# Side-chain swaps in an antibody Fv against a Pseudomonas DUF2345 protein

The target is a DUF2345 domain-containing protein from Pseudomonas, and the sequence used here may represent just one domain of it.

Target sequence: MGLAIKHQHDLVAILAAGASLELSAKAKHQHDLVALATAAKTGGSHLTLSDISIKPQHDLIAIATAGKGHVTLRD

The starting binder is an antibody Fv of 229 residues: VH: EVQLVQSGAEVKKPGASVKVSCKASGYDFTSYAIHWVRQAPGQGLEWIGGINIDLGLSIYRRKFQGRVTMTADTSTSTVYMELSSLRSEDTAVYYCARGYSGAFDYWGQGTLVTVSS VL: DVQVTQSPSSLSASVGDRVTITCRSSQSISESLRRRLLSWYLHKPGKAPQLLIYEASKRASGVPDRFSGSGSGTDFTLTISSLQPEDFATYYCMQNANGSLTFGQGTKVEIK

Predicted complex (target, then binder):
Amino acid sequence: MGLAIKHQHDLVAILAAGASLELSAKAKHQHDLVALATAAKTGGSHLTLSDISIKPQHDLIAIATAGKGHVTLRD
Amino acid sequence: EVQLVQSGAEVKKPGASVKVSCKASGYDFTSYAIHWVRQAPGQGLEWIGGINIDLGLSIYRRKFQGRVTMTADTSTSTVYMELSSLRSEDTAVYYCARGYSGAFDYWGQGTLVTVSS
Amino acid sequence: DVQVTQSPSSLSASVGDRVTITCRSSQSISESLRRRLLSWYLHKPGKAPQLLIYEASKRASGVPDRFSGSGSGTDFTLTISSLQPEDFATYYCMQNANGSLTFGQGTKVEIK
Repeated sequence: MGLAIKHQHDLVAILAAGASLELSAKAKHQHDLVALATAAKTGGSHLTLSDISIKPQHDLIAIATAGKGHVTLRD
Repeated sequence: EVQLVQSGAEVKKPGASVKVSCKASGYDFTSYAIHWVRQAPGQGLEWIGGINIDLGLSIYRRKFQGRVTMTADTSTSTVYMELSSLRSEDTAVYYCARGYSGAFDYWGQGTLVTVSS
Repeated sequence: DVQVTQSPSSLSASVGDRVTITCRSSQSISESLRRRLLSWYLHKPGKAPQLLIYEASKRASGVPDRFSGSGSGTDFTLTISSLQPEDFATYYCMQNANGSLTFGQGTKVEIK
């Protein structure tokens, strides 16, 4: 996942401008994951997040809610 | 009716810059990303980049990074693409297109940019 | 980078023929992303491209139902069930993934 080392603002710009990403949720703060999901919705793009199995359900719901169908969560 | 209307054809010399406009109408301008796609003679379609108008955030295909700038003017509902340091291989028809669901649902009529000595 | 390859590069067919065009999308991205963000376009000389299919199988507004899209894994198809004279054009697939948007090389469909 070469994109995992990009700064948060770069990932937000990619998604918000309409390009799609697959990213690991590992080593990302919850508020950053929510911002990425929001960017995907805003840009009409898609965000797929992996490595979500250790997150509590309420965190996963917040991400999915922000993405509004523009986010896929997987192991 | 959604429309994207582009500025007219341009003839440029190598090393110059070109700025193509794309005026949007018939929808909420800031709610959709605008992308730019080109087609050189005898070639296929090539994506250049896209812009989120509300946030003013742009991304560019890596080969254009450093030579392209996309901007928007919400007061005129117009997006601009400026390509600098022009080369003969930049001769192409340039299209703006509206992003929708990961695809491009509406397109401008195209702007021919010719780069010749 | 995401690779997108179309086949054939060109074909000739008669009015009324069933035409199938194949697009292979890179395995470096997940199948679900490939399927969700694969689209098809029609492009005639002197005209803007036209969206035919988005999300691999959803027909865009105003597109005749003779156009359909399908596929899974890495292989996606555009089918024209009964070719009409207005369908001669070059067809492109596009994949939106890995922070970029990539078109296939195109398939030129010529009417005999």

The site centres on a target helix ending at Ala17, the Gly18–Ala19–Ser20 loop after it, and a strand carrying Leu21 and Glu22. A second stretch, from Thr42 to Thr48, also contributes. Binder residues are always marked VH or VL and numbered sequentially along each chain; unmarked residues belong to the target.

Every structure and binding outcome here comes from a prediction model, and none from an assay.

At the start, VH Asn52, VH Leu57 and VH Ile59 of CDR-H2 lie against the helix, and CDR-H3 meets Gly44. CDR-L3 hydrogen-bonds to the loop at Gly18 and Ser20, while CDR-L1 reaches Glu22 and His46. Each mutant is compared with the parent, meaning the best design up to that point.

## CDR-H1 and CDR-L1

VH Ala33→Tyr + VL Arg36→Thr is a far poorer predicted binder than the parent. In the parent, VH Ala33 grazes Ala17 and Gly43, and VL Arg36 rests against His46. The mutant cannot be placed reliably on the target. Tyrosine may crowd a tight space and threonine may fall short of His46, but this pair does not separate the two effects.

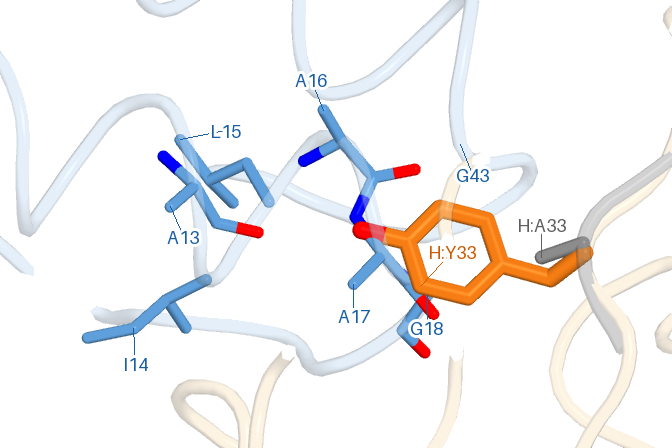
VH Ala33→Tyr is overlaid on the parent's pose, with the old side chain gray, the new one orange, and target residues including Ala17 and Gly43 blue. Each close-up shows one of several predicted models, with close polar atoms joined by dashes; a bond that most other predictions lack is treated as absent in the text.

## CDR-H3 and CDR-L3 at the target loops

With VH Ser101→Arg, the modelled interaction gets stronger, and this mutant becomes the parent. Serine only brushes Gly44, whereas arginine forms a backbone-to-backbone hydrogen bond with it. Since that bond uses no side-chain atoms, arginine may help by settling CDR-H3 into a suitable position.

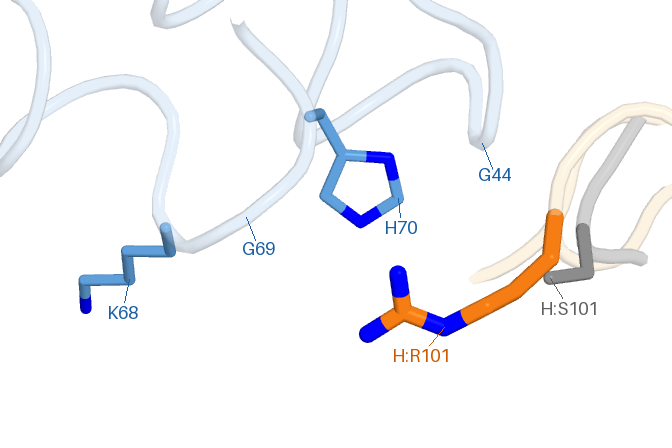
VH Ser101→Arg is shown with target Gly44, Lys68, Gly69 and His70.

VL Asn96→Ser makes the modelled interaction much weaker. The parent's asparagine hydrogen-bonds to the backbones of Gly18 and Ser20 and to the Ser20 side chain; with serine, no dependable pose emerges. An amide can donate and accept through separate atoms, and a shorter hydroxyl probably cannot span the same partners.

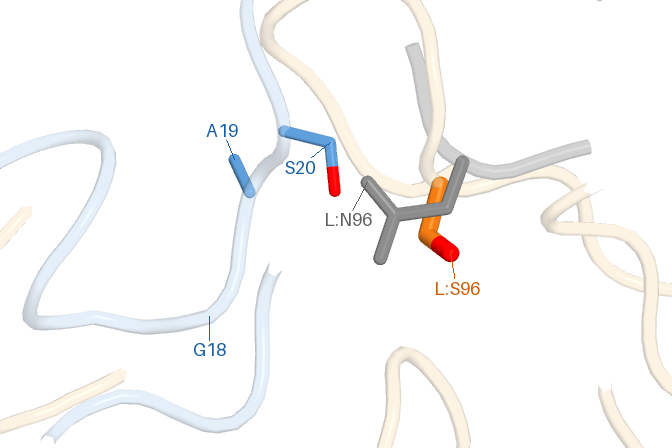
VL Asn96→Ser appears beside target Gly18, Ala19 and Ser20.

VH Gly102→Ala gives a better predicted binder and joins VH Arg101 in the parent. The backbone hydrogen bond to Gly44 is present before and after, and VL Leu33 loses its packing against His46, so the contacts do not explain the gain. One possibility is that alanine, being less flexible than glycine, steadies the loop in its bound shape.

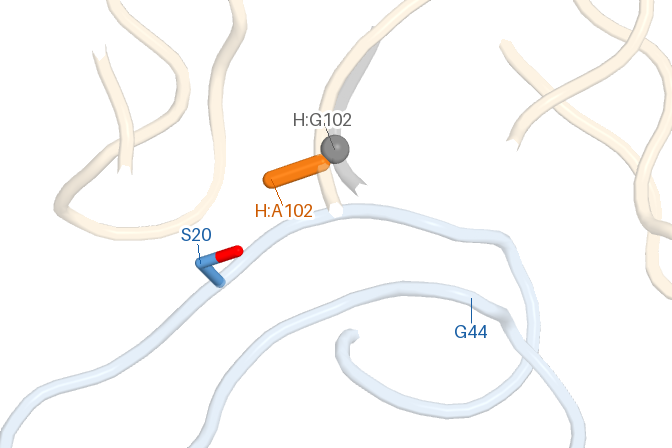
VH Gly102→Ala is drawn with target Ser20 and Gly44.

A far poorer predicted binder results from VL Asn98→Ile. Asparagine pairs its backbone with that of Ser20, while isoleucine loses this bond and only skims Leu3 and Ser20. Asparagine tolerates turn geometries that β-branched residues resist, so the swap may distort CDR-L3.

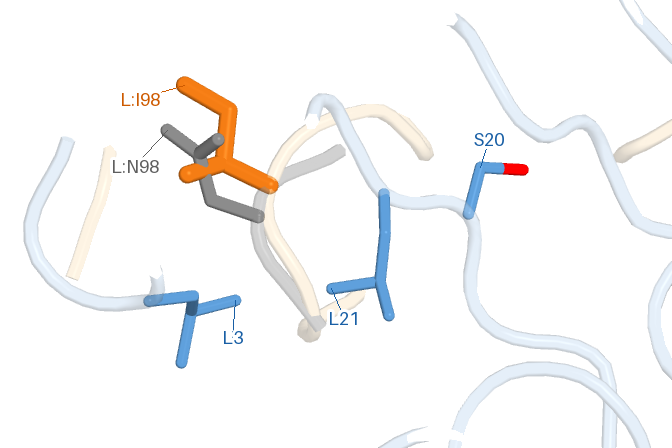
VL Asn98→Ile is shown near target Leu3, Ser20 and Leu21.

## The edges of CDR-L1 and CDR-H2

VL Ser32→Thr leaves predicted binding about the same, and the parent stays. Serine has only glancing contact with Thr48 and Arg74, and threonine has no consistent contact at all. That light touch seems to contribute little.

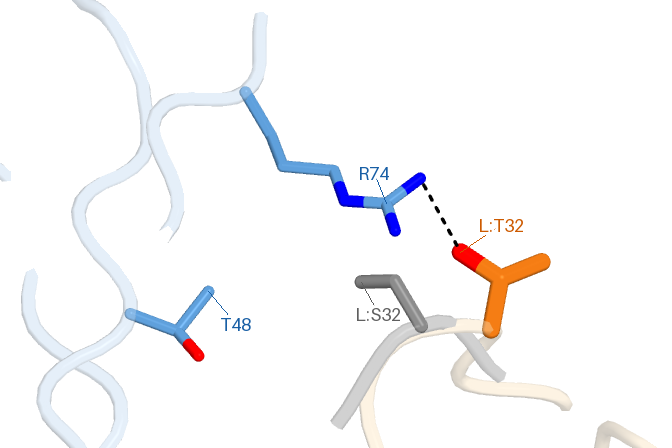
VL Ser32→Thr appears with target Thr48 and Arg74.

After VH Ile51→Asn, the modelled interaction is essentially unchanged, and the swap is not kept. Both residues only just reach Ala17. Tolerance of a change from hydrophobic to polar suggests that this side chain has little part in the interface.

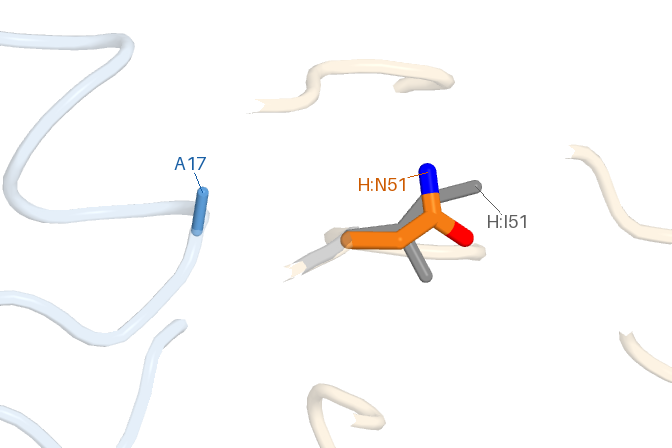
VH Ile51→Asn is drawn beside target Ala17.

## Around Ala17, Ser20 and Gly44

VH Arg101→Gly + VL Asn96→Gly greatly weakens the modelled interaction. The pose shifts, and the backbone bond at VH position 101 moves from Gly44 to Gly43. VL Gly96 offers a backbone bond to Ser20 in place of the asparagine's network.

Elsewhere, VH His35 gains a bond to the Ala17 backbone, VH Leu57 meets Val12, and VH Tyr100 meets Gly43. Against that, VH His35 leaves Gly18, VH Ile59 leaves Ala19, and VH Ala102 loses its bond to Gly44. The new contacts apparently fail to replace the old ones, though neither swap can be blamed alone.

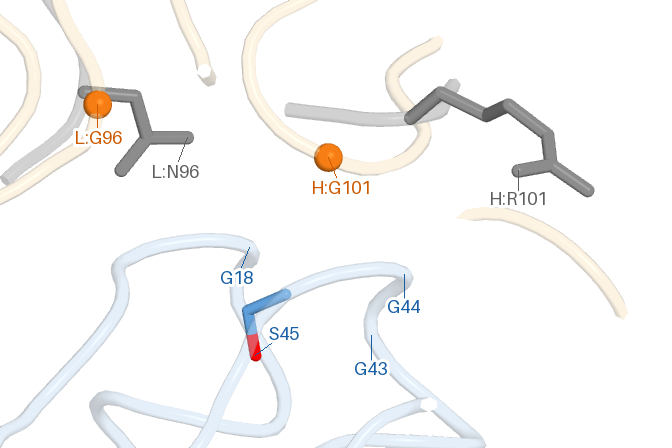
VH Arg101→Gly + VL Asn96→Gly is shown with the parent overlaid on the new pose, near target Gly18, Gly43, Gly44 and Ser45.

VH Ala33→Phe is a much poorer predicted binder. Alanine sits just within reach of Ala16, Ala17 and Gly43, and the phenylalanine mutant has no trustworthy pose. There is probably no room for a ring here, which also fits the earlier mutant carrying tyrosine.

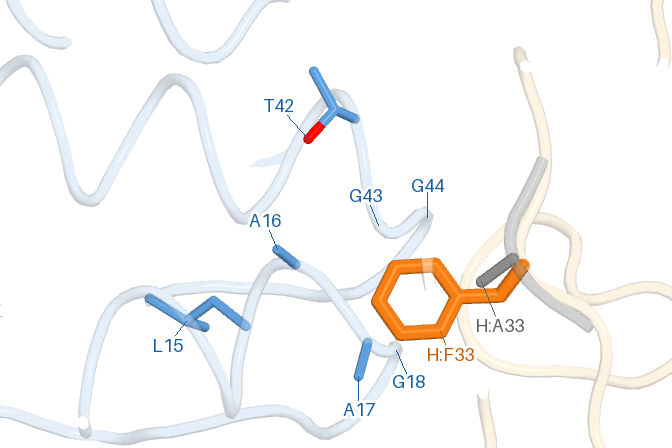
VH Ala33→Phe is overlaid on the parent's pose among target residues including Ala16, Ala17 and Gly43.

The modelled interaction gets far weaker with VH Gly50→Val. Glycine lightly contacts Ala17, and with valine the binder finds no reliable placement. A sparse contact can reflect a close fit: having no side chain may be what lets the helix end approach.

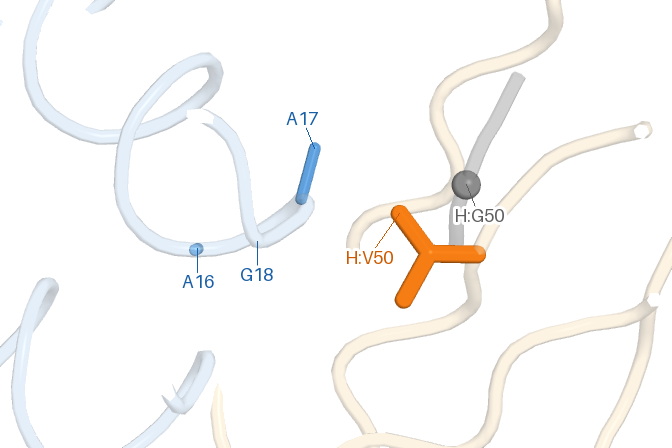
VH Gly50→Val appears with target Ala16, Ala17 and Gly18.

VL Arg36→Asn + VL Gly99→Met yields a poorer predicted binder. Methionine keeps the backbone bond to Ser20 and adds packing against Leu3, Lys6, Ile14 and Leu21, while asparagine gives up the arginine's contact with His46. That loss may outweigh the added packing, or methionine may strain the loop; the pair leaves this open.

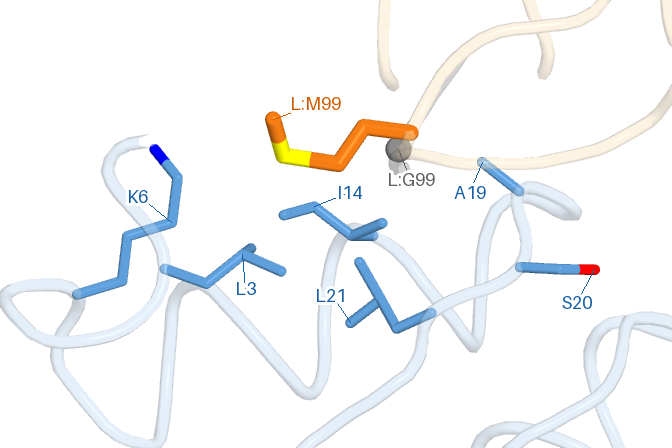
VL Gly99→Met is drawn with target residues including Leu3, Lys6, Ile14, Ser20 and Leu21.

Predicted binding holds about level with VH His35→Met, which is not carried forward. Methionine lies against Gly18 as histidine does. VH Ala33 gains packing with Gly43, and VH Ile59 loses it with Ala19. Covering Gly18 seems to matter more here than the particular chemistry of histidine.

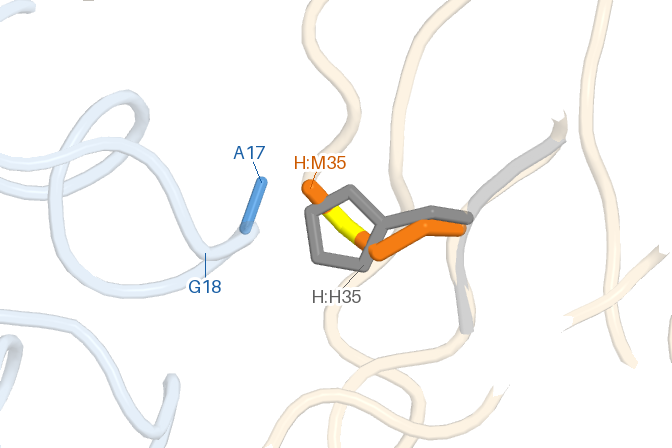
VH His35→Met is shown beside target Ala17 and Gly18.

VH Gly50→Trp sharply weakens the modelled interaction. The glycine's faint contact with Ala17 gives way to a complex too uncertain to interpret. If valine is already too large for this spot, an indole ring would be expected to crowd it too.

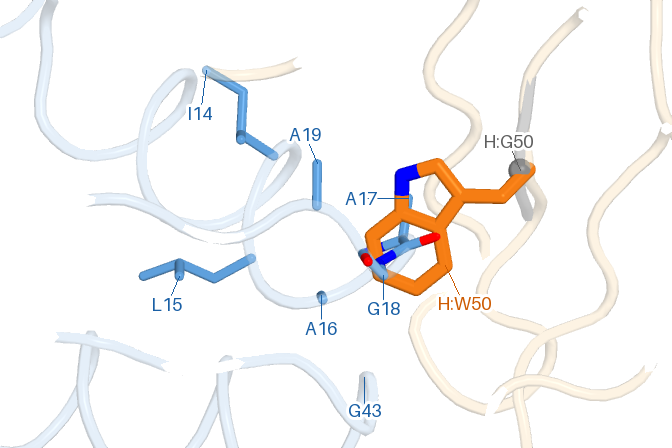
VH Gly50→Trp is overlaid on the parent's pose, with target Ile14 through Ala19 and Gly43.

VH Gly50→Phe is also a far poorer predicted binder. Where glycine sits close to Ala17, phenylalanine leaves no credible pose. A branched aliphatic residue and two aromatics now behave alike, pointing to size as the likely cause.

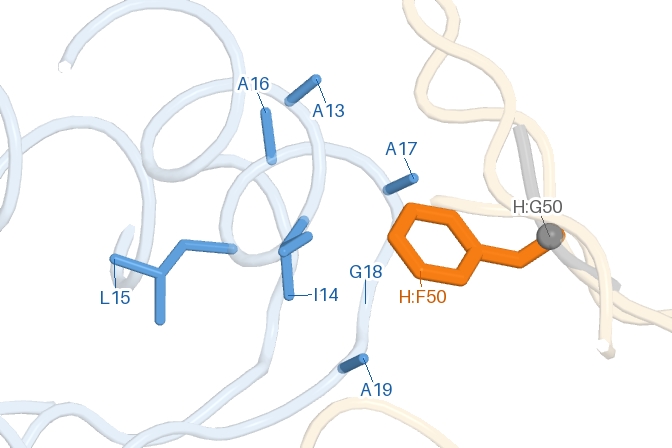
VH Gly50→Phe is overlaid on the parent's pose, with target Ala13 through Ala19.

## The target strands and neighbouring loops

VL Leu33→Phe + VL Leu37→Gly strengthens the modelled interaction, and both swaps enter the parent. VL Leu33 has only marginal contact with Glu22 and Thr48, whereas phenylalanine spreads across Ser20, Leu21, Glu22 and Thr48. VL Gly37 gives up the leucine's packing against His46. A flat ring suits a strand surface and is a plausible source of the gain, but glycine may also let CDR-L1 adjust, and neither swap is tested alone.

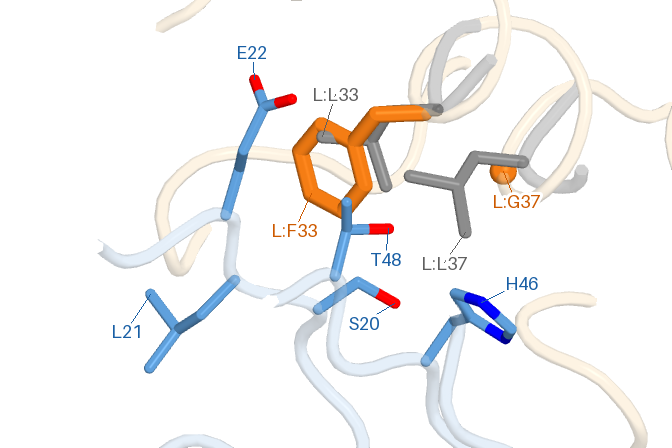
VL Leu33→Phe + VL Leu37→Gly is shown with target Ser20, Leu21, Glu22, His46 and Thr48.

VL Leu101→Val makes little difference to predicted binding, so leucine stays. The shorter valine no longer holds the leucine's contact with Ala19, suggesting that this small hydrophobic patch is dispensable.

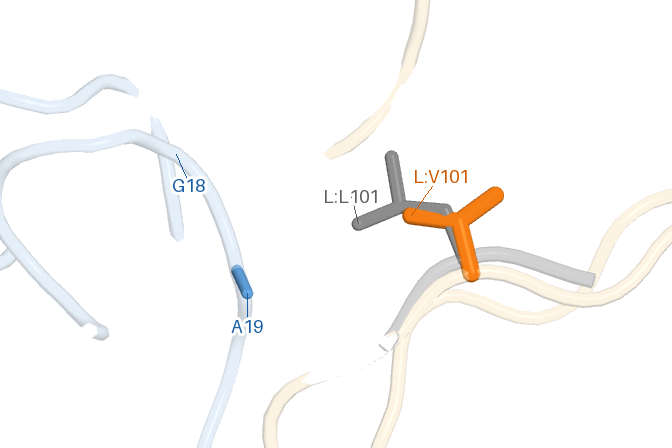
VL Leu101→Val appears near target Gly18 and Ala19.

With VH Arg101→Gly alone, the modelled interaction gets weaker. In the current parent, arginine makes its backbone bond to Gly44, hydrogen-bonds to the Gly69 backbone and leans against His70. Glycine retains only a slight touch on Gly44. The long side chain appears to link two target loops, and its removal may also loosen CDR-H3.

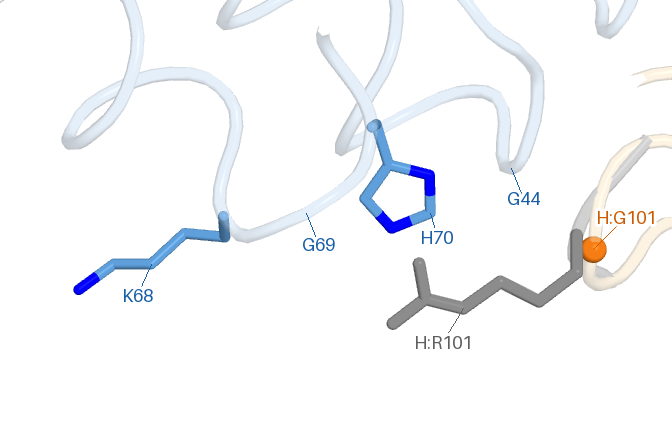
VH Arg101→Gly is drawn with target Gly44, Lys68, Gly69 and His70.

## The whole interface

The best design carries VH Ser101→Arg + VH Gly102→Ala + VL Leu33→Phe + VL Leu37→Gly. It is a far better predicted binder than the starting Fv, and its interface is modelled with confidence.

Final sequence: VH: EVQLVQSGAEVKKPGASVKVSCKASGYDFTSYAIHWVRQAPGQGLEWIGGINIDLGLSIYRRKFQGRVTMTADTSTSTVYMELSSLRSEDTAVYYCARGYRAAFDYWGQGTLVTVSS VL: DVQVTQSPSSLSASVGDRVTITCRSSQSISESFRRRGLSWYLHKPGKAPQLLIYEASKRASGVPDRFSGSGSGTDFTLTISSLQPEDFATYYCMQNANGSLTFGQGTKVEIK

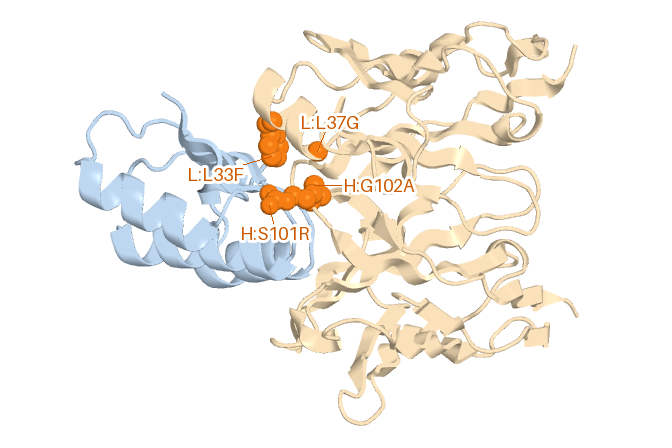
The final complex shows the target in pale blue and the binder in pale orange, with side chains that differ from the start as orange spheres.

The predictions favor a binder that hydrogen-bonds to the exposed backbone of this target's loops. At Gly18 and Ser20, that means the amide of VL Asn96, supported by the backbones of VL Asn98 and VL Gly99. At Gly44, they favor alanine over glycine at VH 102 and a long arginine at VH 101 that can also reach Gly69 and His70.

On the strands, they favor an aromatic ring at VL 33 together with glycine at VL 37, while VL Ser30 bonds to Glu22 and VL Arg36 covers His46. VH Asn52, VH Leu57 and VH Ile59 hold the helix, although no mutant tests them. The swaps tried at VH 35, VH 51, VL 32 and VL 101 are tolerated without benefit.

Near Ala17, the predictions favor keeping VH Ala33 and VH Gly50 small. They argue against bulk at either position, against shortening VL Asn96 or VH Arg101, and against isoleucine at VL 98.